Engineer: The target is a CBS domain-containing protein from Planctomycetota, possibly a single domain of it: MQVKEVMTKDVATVDATATVEEAARMMADFNLGFLPVIHEQVTAGVITDRDLVVRVLAEKKDPQKTTVAQVMSPARQSPQDDSLDSGTGIATVAETCELAEAAALMDARGVRRAAVHDANYRITGIVSRADLPGAETAAHSI

The starting minibinder is: MTDEEFRAAVRRAMARNGYLDGSRIRLTPEGRYEVALARRRDPETGEPIPNMRLLFDKASERWRRLTLRYIDRNPVQ

Here is the predicted structure of the unmutated complex.
Amino acid sequence: MQVKEVMTKDVATVDATATVEEAARMMADFNLGFLPVIHEQVTAGVITDRDLVVRVLAEKKDPQKTTVAQVMSPARQSPQDDSLDSGTGIATVAETCELAEAAALMDARGVRRAAVHDANYRITGIVSRADLPGAETAAHSI
Amino acid sequence: MTDEEFRAAVRRAMARNGYLDGSRIRLTPEGRYEVALARRRDPETGEPIPNMRLLFDKASERWRRLTLRYIDRNPVQ
């Protein structure tokens, strides 16, 4: 069973060049805490309401002049990660990823939500760790 | 509601919430609605900057209800 079979297909995204004020407005308008970030039609990273608190408000940055790219968690850590599966991205997974593999990747990265992309790196959904195998079983096994 | 009526309702709801006209609503080959949204214009060209997107399943009640409920959320003066 693949991530695309259990993912939330309703997604709101912002471009990396959007201001953080625009991202915050979208979070408020659609009651969201997590936005996938797109640049040039492909997944560039993710931004959360926590990022806005920690990386914008706490650092006293101007929300009208600070871009999403400047504060987001990028999908890649280096250019060499382009040759790897999206598994090196902090908060992204491929839609064809198996559920158990996606769970292991998200656990290894310490993320509870991930943006889901297709083979062309376009966003197709969002997946939560709670919807993947092992979240409940791991808690019970201890 | 016809597809055209739904798209018109989405445009109206977005305009009432400060998203600029010029948004395009498409039905993707996978059967999802894709809405490109702008809140500001390019200062040189005056054209909207569609730097936000919604992508939702045609059958999704959550996004349909959110979109349609937006109509009266911010009354216009």

Analyst: Every structure and outcome here is predicted, and none rests on a binding measurement.

Engineer: What happens with R32Y and R73H together in the binder?

Analyst: The variant ranks far lower than the starting design. Binder Arg32, on the second strand, normally lies against target Lys9 and hydrogen-bonds to the backbone of Thr124, while Arg73, on the second helix, only grazes target Asp29. The variant has no reliable placement on the target. Losing the backbone bond may matter, but the two substitutions cannot be separated.

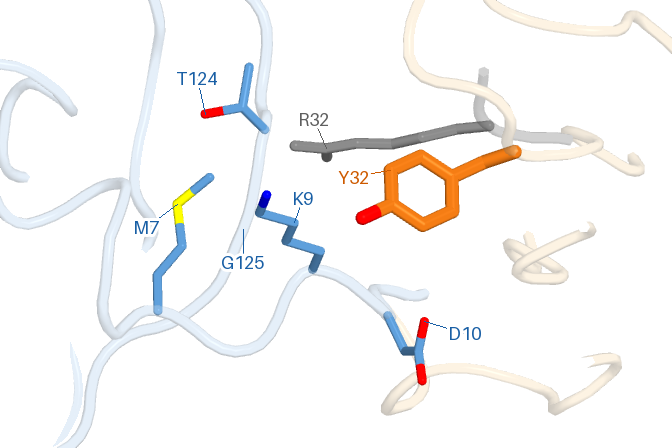
R32Y on the earlier design's pose near target Lys9 and Thr124, with the old side chain gray, the new one orange and target residues blue. These views use one predicted model apiece and draw its polar contacts as dashes; the description keeps to bonds found in a majority of the models.

Engineer: How about R11A with R53N?

Analyst: This pair comes out ahead in the prediction and becomes the running best. Binder position 11, on the first helix, has no lasting target contact as arginine or alanine. On the third strand, Asn53 keeps the backbone-to-backbone hydrogen bond that Arg53 makes with target Thr13. These unchanged contacts explain neither the gain nor which substitution supplies it.

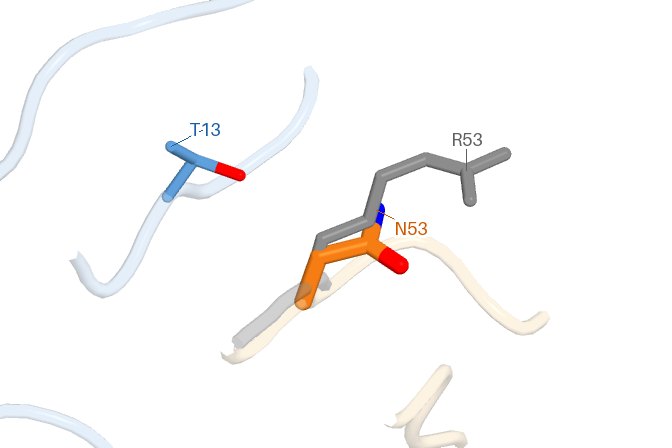
R53N beside target Thr13.

Engineer: And R40N?

Analyst: It is predicted to be neutral, so the running best stays. Binder Arg40, on the second strand, packs against target Glu22 and forms a salt bridge with it. Asn40 offers Glu22 a hydrogen bond instead, which suggests that an uncharged polar partner is enough.

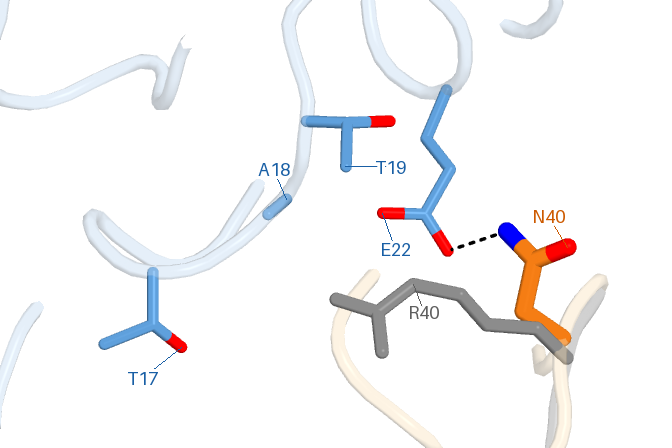
R40N near target Thr17, Ala18, Thr19 and Glu22.

Engineer: What does F56Q do?

Analyst: It is predicted to be severely damaging. Binder Phe56, on the third strand, rests against target Asp10, and with glutamine there no dependable complex emerges. A flexible polar amide may be a poor replacement for the ring's nonpolar surface.

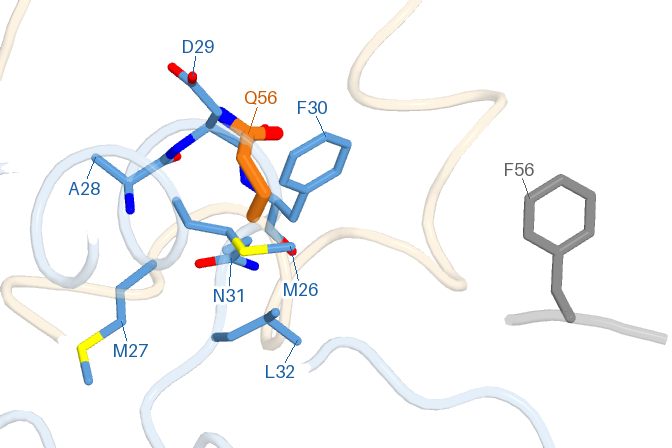
F56Q on the earlier design's pose, with target Met26, Asp29, Phe30 and Leu32.

Engineer: Suppose M14Q is combined with L54Y.

Analyst: That variant falls far behind in the prediction. Binder Met14, on the first helix, has no persistent target contact in the running best, whereas Leu54, on the third strand, sits against a hydrophobic patch of target Ala12, Met26 and Phe30. The variant's position is uncertain. A larger, hydroxyl-bearing ring could crowd that patch, though M14Q may contribute too.

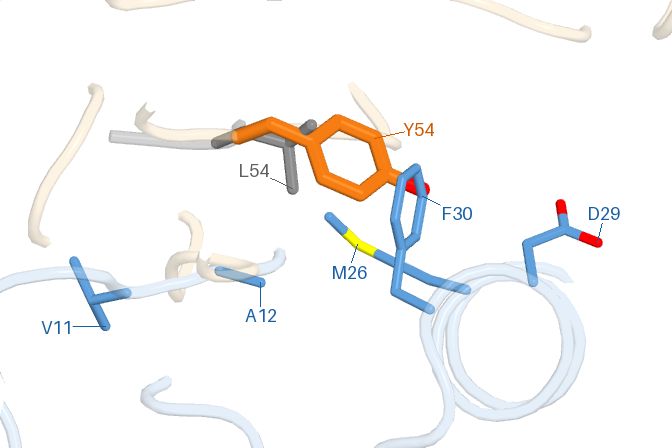
L54Y on the earlier design's pose near target Ala12, Met26 and Phe30.

Engineer: What about R39Q and F56Y?

Analyst: Together they are predicted to be very harmful, leaving no trustworthy docking. Binder Arg39, on the second strand, lies near target Arg25, so removing its charge might have been expected to ease repulsion. Tyrosine adds a hydroxyl to the Phe56 ring that meets target Asp10. Added polarity at 56 would fit the glutamine result, but either substitution could be responsible.

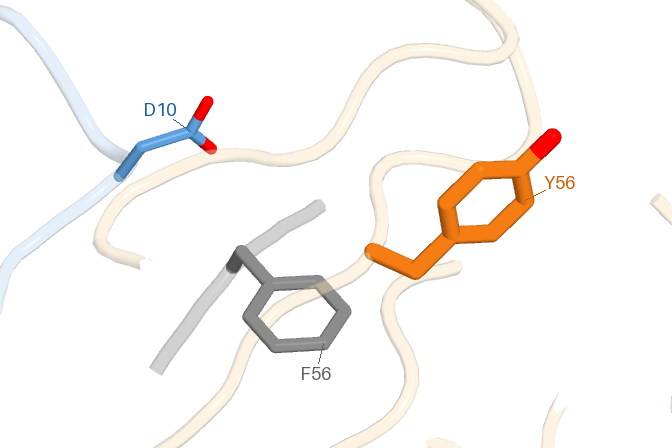
F56Y on the earlier design's pose beside target Asp10.

Engineer: How does D21E fare?

Analyst: It is predicted to be strongly beneficial and becomes the running best. This binder loop position makes no sustained target contact before or after the side chain lengthens, but the interface shifts elsewhere. Binder Arg39 gains a salt bridge with target Glu22, Leu55 packs against target Thr124, and Arg73 approaches the like charge of target Arg25. Binder Asn51 loses its contacts with target Ala18 and Glu22, and Ser60 its hydrogen bond to target Asp10. The benefit seems indirect, perhaps through how the binder settles.

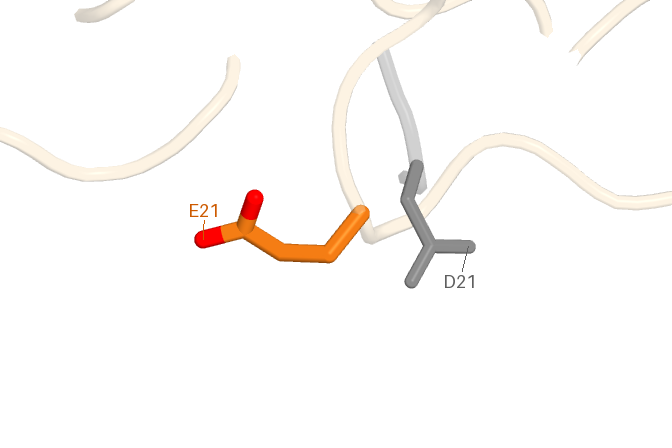
D21E with the old binder laid onto the new pose, and no target residue close enough to draw.

Engineer: What comes of N53Q?

Analyst: It ranks much lower. Binder Asn53 pairs its backbone with target Thr13, while Gln53 holds no consistent contact. Binder Arg73 also leaves target Arg25, with no evident compensation. Disturbed strand pairing may be the cost, but length alone cannot explain it, because the longer arginine supports that bond in the starting design.

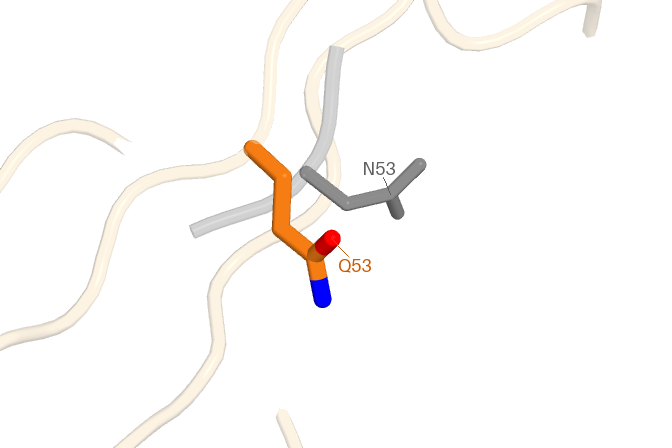
N53Q with the old binder laid onto the new pose, and no target residue close enough to draw.

Engineer: And N53F at the same position?

Analyst: The prediction puts it far behind, without a credible bound arrangement. The backbone bond to target Thr13 needs no particular side chain in principle, yet the identity of binder residue 53 clearly matters. The contacts do not reveal why.

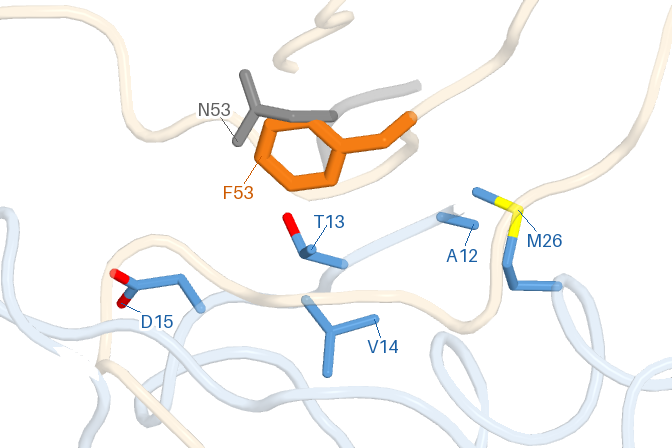
N53F on the earlier design's pose near target Ala12, Thr13, Val14 and Asp15.

Engineer: What is the outcome for F56R?

Analyst: It is predicted to be highly deleterious. Arginine could in principle pair with target Asp10, which binder Phe56 lies against, but no convincing complex forms. Nonpolar packing appears to count for more here than an opposite charge, and nearby target Lys9 might also repel arginine.

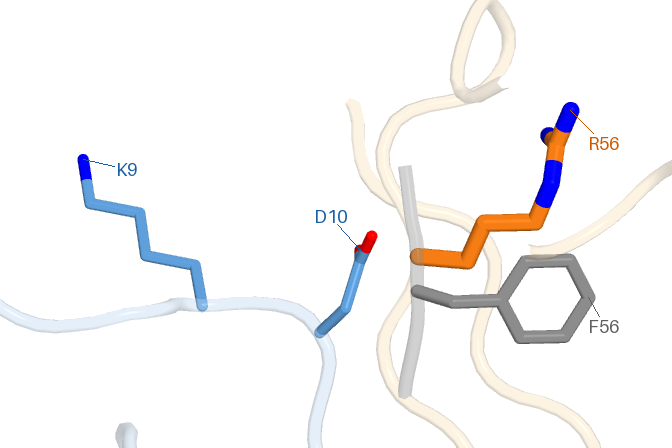
F56R beside target Lys9 and Asp10.

Engineer: How do F56L and R62K do together?

Analyst: They are predicted to be tolerated, with no gain, and are not carried forward. Binder Leu56 only brushes target Lys9 and Asp10. On the second helix, Lys62 gives up the faint contact of Arg62 with target Phe30 and Asn31. Binder Ser60 regains its hydrogen bond to Asp10, while Leu54 loses packing against target Met26 and Leu55 against target Val11. Set beside glutamine, tyrosine and arginine, leucine suggests that position 56 needs hydrophobic character more than a ring.

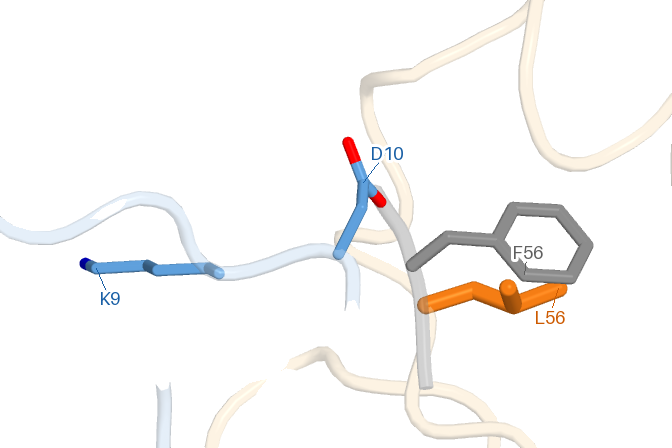
F56L beside target Lys9 and Asp10.

Engineer: What about R32E with E34D?

Analyst: This variant ranks far lower and has no well-defined pose. In the running best, binder Arg32 hydrogen-bonds to the backbones of target Lys9 and Thr124, while Glu34, on the same strand, has no regular target contact. Glutamate cannot donate such bonds, a plausible cause, although shortening residue 34 could also matter.

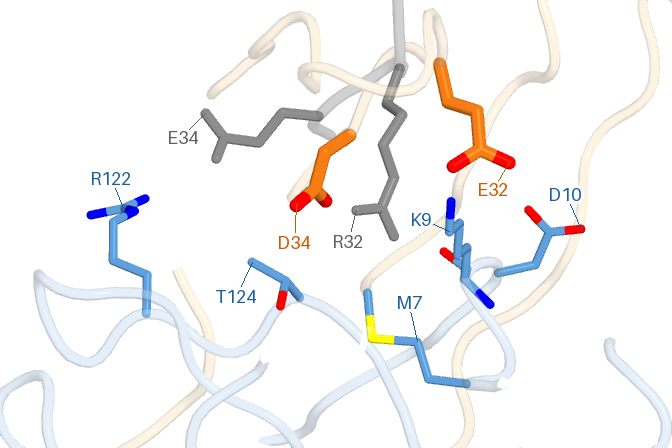
R32E and E34D on the earlier design's pose near target Lys9, Asp10, Arg122 and Thr124.

Engineer: And R39E with R40Y?

Analyst: The combination is predicted to be very damaging. Both binder arginines form salt bridges with target Glu22, and Arg40 also hydrogen-bonds to the backbone of target Thr17. The variant cannot be placed with confidence. It puts a negative charge and a bulky ring near Glu22, and either might upset the site.

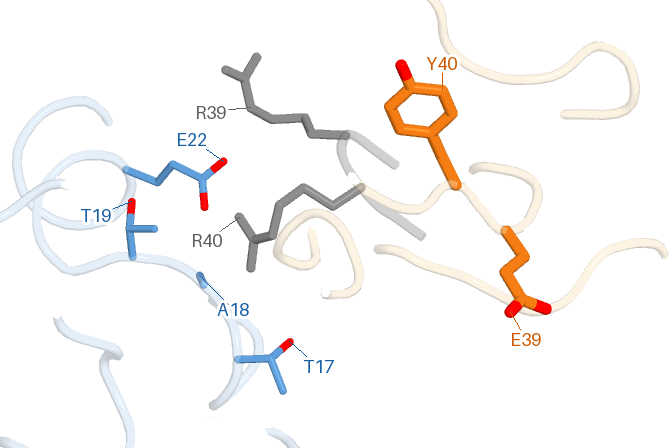
R39E and R40Y on the earlier design's pose near target Thr17 and Glu22.

Engineer: What does R40Q do on its own?

Analyst: It is predicted to be harmless but no better, so Arg40 stays. Binder Gln40 gives up the salt bridge with target Glu22 but still hydrogen-bonds to target Thr17, and binder Asn51 regains a hydrogen bond to Glu22. As with asparagine, polar contacts seem able to stand in for the charge.

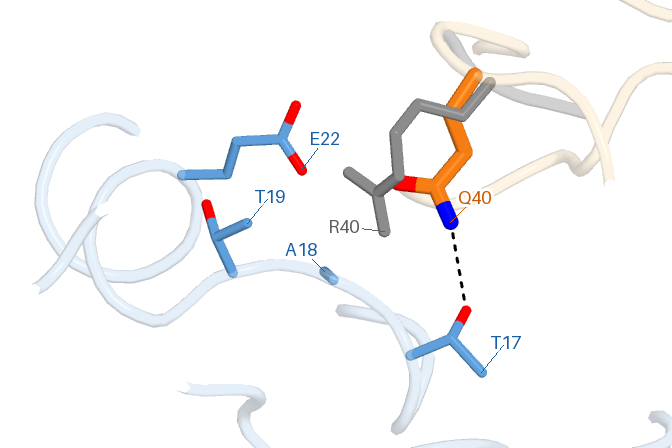
R40Q near target Thr17 and Glu22.

Engineer: How about R32H and E34I?

Analyst: They come out far behind in the prediction, with the binder's placement unresolved. Histidine may be too short to reach the backbones of target Lys9 and Thr124 as binder Arg32 does, and Ile34 removes a charge that has no stable target partner. Every variant replacing Arg32 ranks much lower, but each carries a second substitution, so its importance remains an inference.

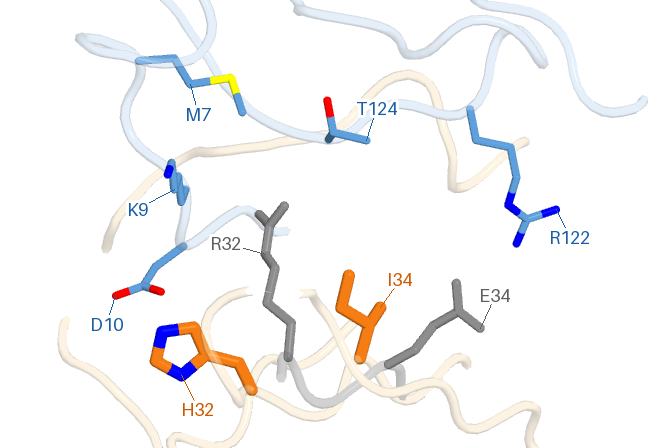
R32H and E34I on the earlier design's pose near target Lys9, Asp10, Arg122 and Thr124.

Engineer: What happens with R40W?

Analyst: It is predicted to be severely harmful, and no reliable complex results. Tryptophan replaces the bonds of binder Arg40 to target Thr17 and Glu22 with a large, rigid ring. Since both amides are tolerated and the tyrosine-containing variant is not, this spot probably suits flexible polar groups better than aromatic bulk.

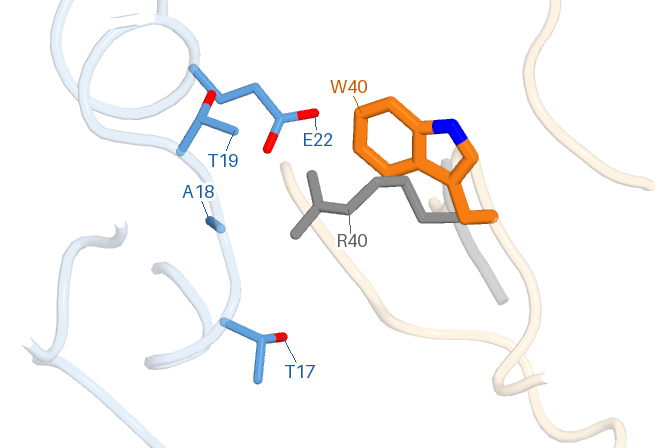
R40W on the earlier design's pose near target Thr17 and Glu22.

Engineer: And I49T with L66R?

Analyst: The pair ranks about level and is not adopted. On the binder's third strand, Thr49 loses the light touch of Ile49 on target Asp15 and Thr17. On the second helix, Arg66 packs against target Phe30 as Leu66 does and adds a hydrogen bond to its backbone. Elsewhere, binder Arg39 and Asn74 gain packing against target Glu22 and Arg25 respectively, while Leu55 loses it against target Val11. Binder Arg73 leaves target Arg25, but binder Arg26 nears target Arg122, trading one like-charge approach for another. These changes may simply cancel.

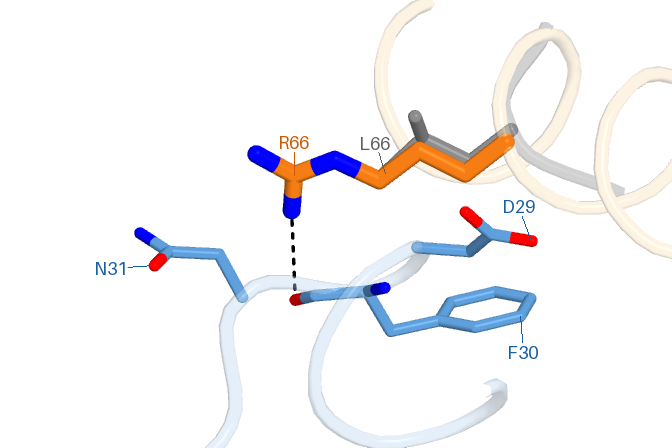
L66R near target Asp29, Phe30 and Asn31.

Engineer: Which design is best overall?

Analyst: The one carrying R11A, D21E and R53N, which ranks far above the start and has a confidently predicted interface: MTDEEFRAAVARAMARNGYLEGSRIRLTPEGRYEVALARRRDPETGEPIPNMNLLFDKASERWRRLTLRYIDRNPVQ

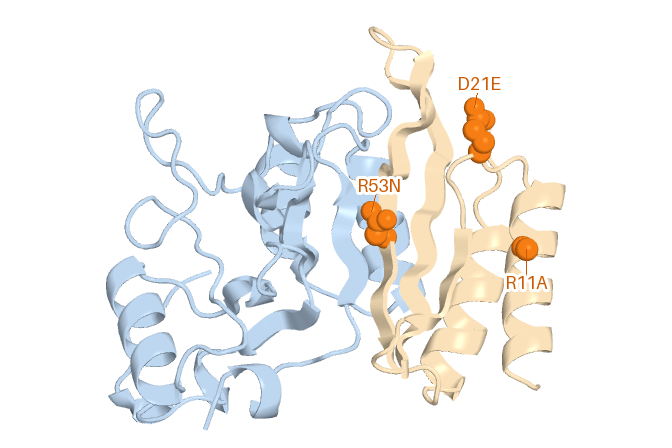
The final complex, with the target pale blue, the binder pale orange and side chains that differ from the start as orange spheres.

Engineer: What does this target want from a binder?

Analyst: The predictions favor a strand whose backbone pairs with target Val11, Thr13 and Asp15, here through binder Leu55, Asn53 and Asn51. Beside it, binder Met52, Leu54, Trp63, Leu66 and Tyr70 supply largely hydrophobic cover for the patch around target Met26 and Phe30. Polar contacts surround this core: binder Arg32 reaches the backbones of target Lys9 and Thr124, Arg39 and Arg40 meet target Glu22, and Arg73 and Asn74 meet target Asp29.

In the binder, they favor phenylalanine or leucine at 56, arginine or an amide at 40, and glutamate at 21, despite its lack of direct contact. They disfavor glutamine or phenylalanine in place of Asn53, polar or charged residues at 56, and aromatic bulk at 40. Keeping Arg32, Arg39 and Leu54 also looks prudent, though that evidence comes only from paired substitutions.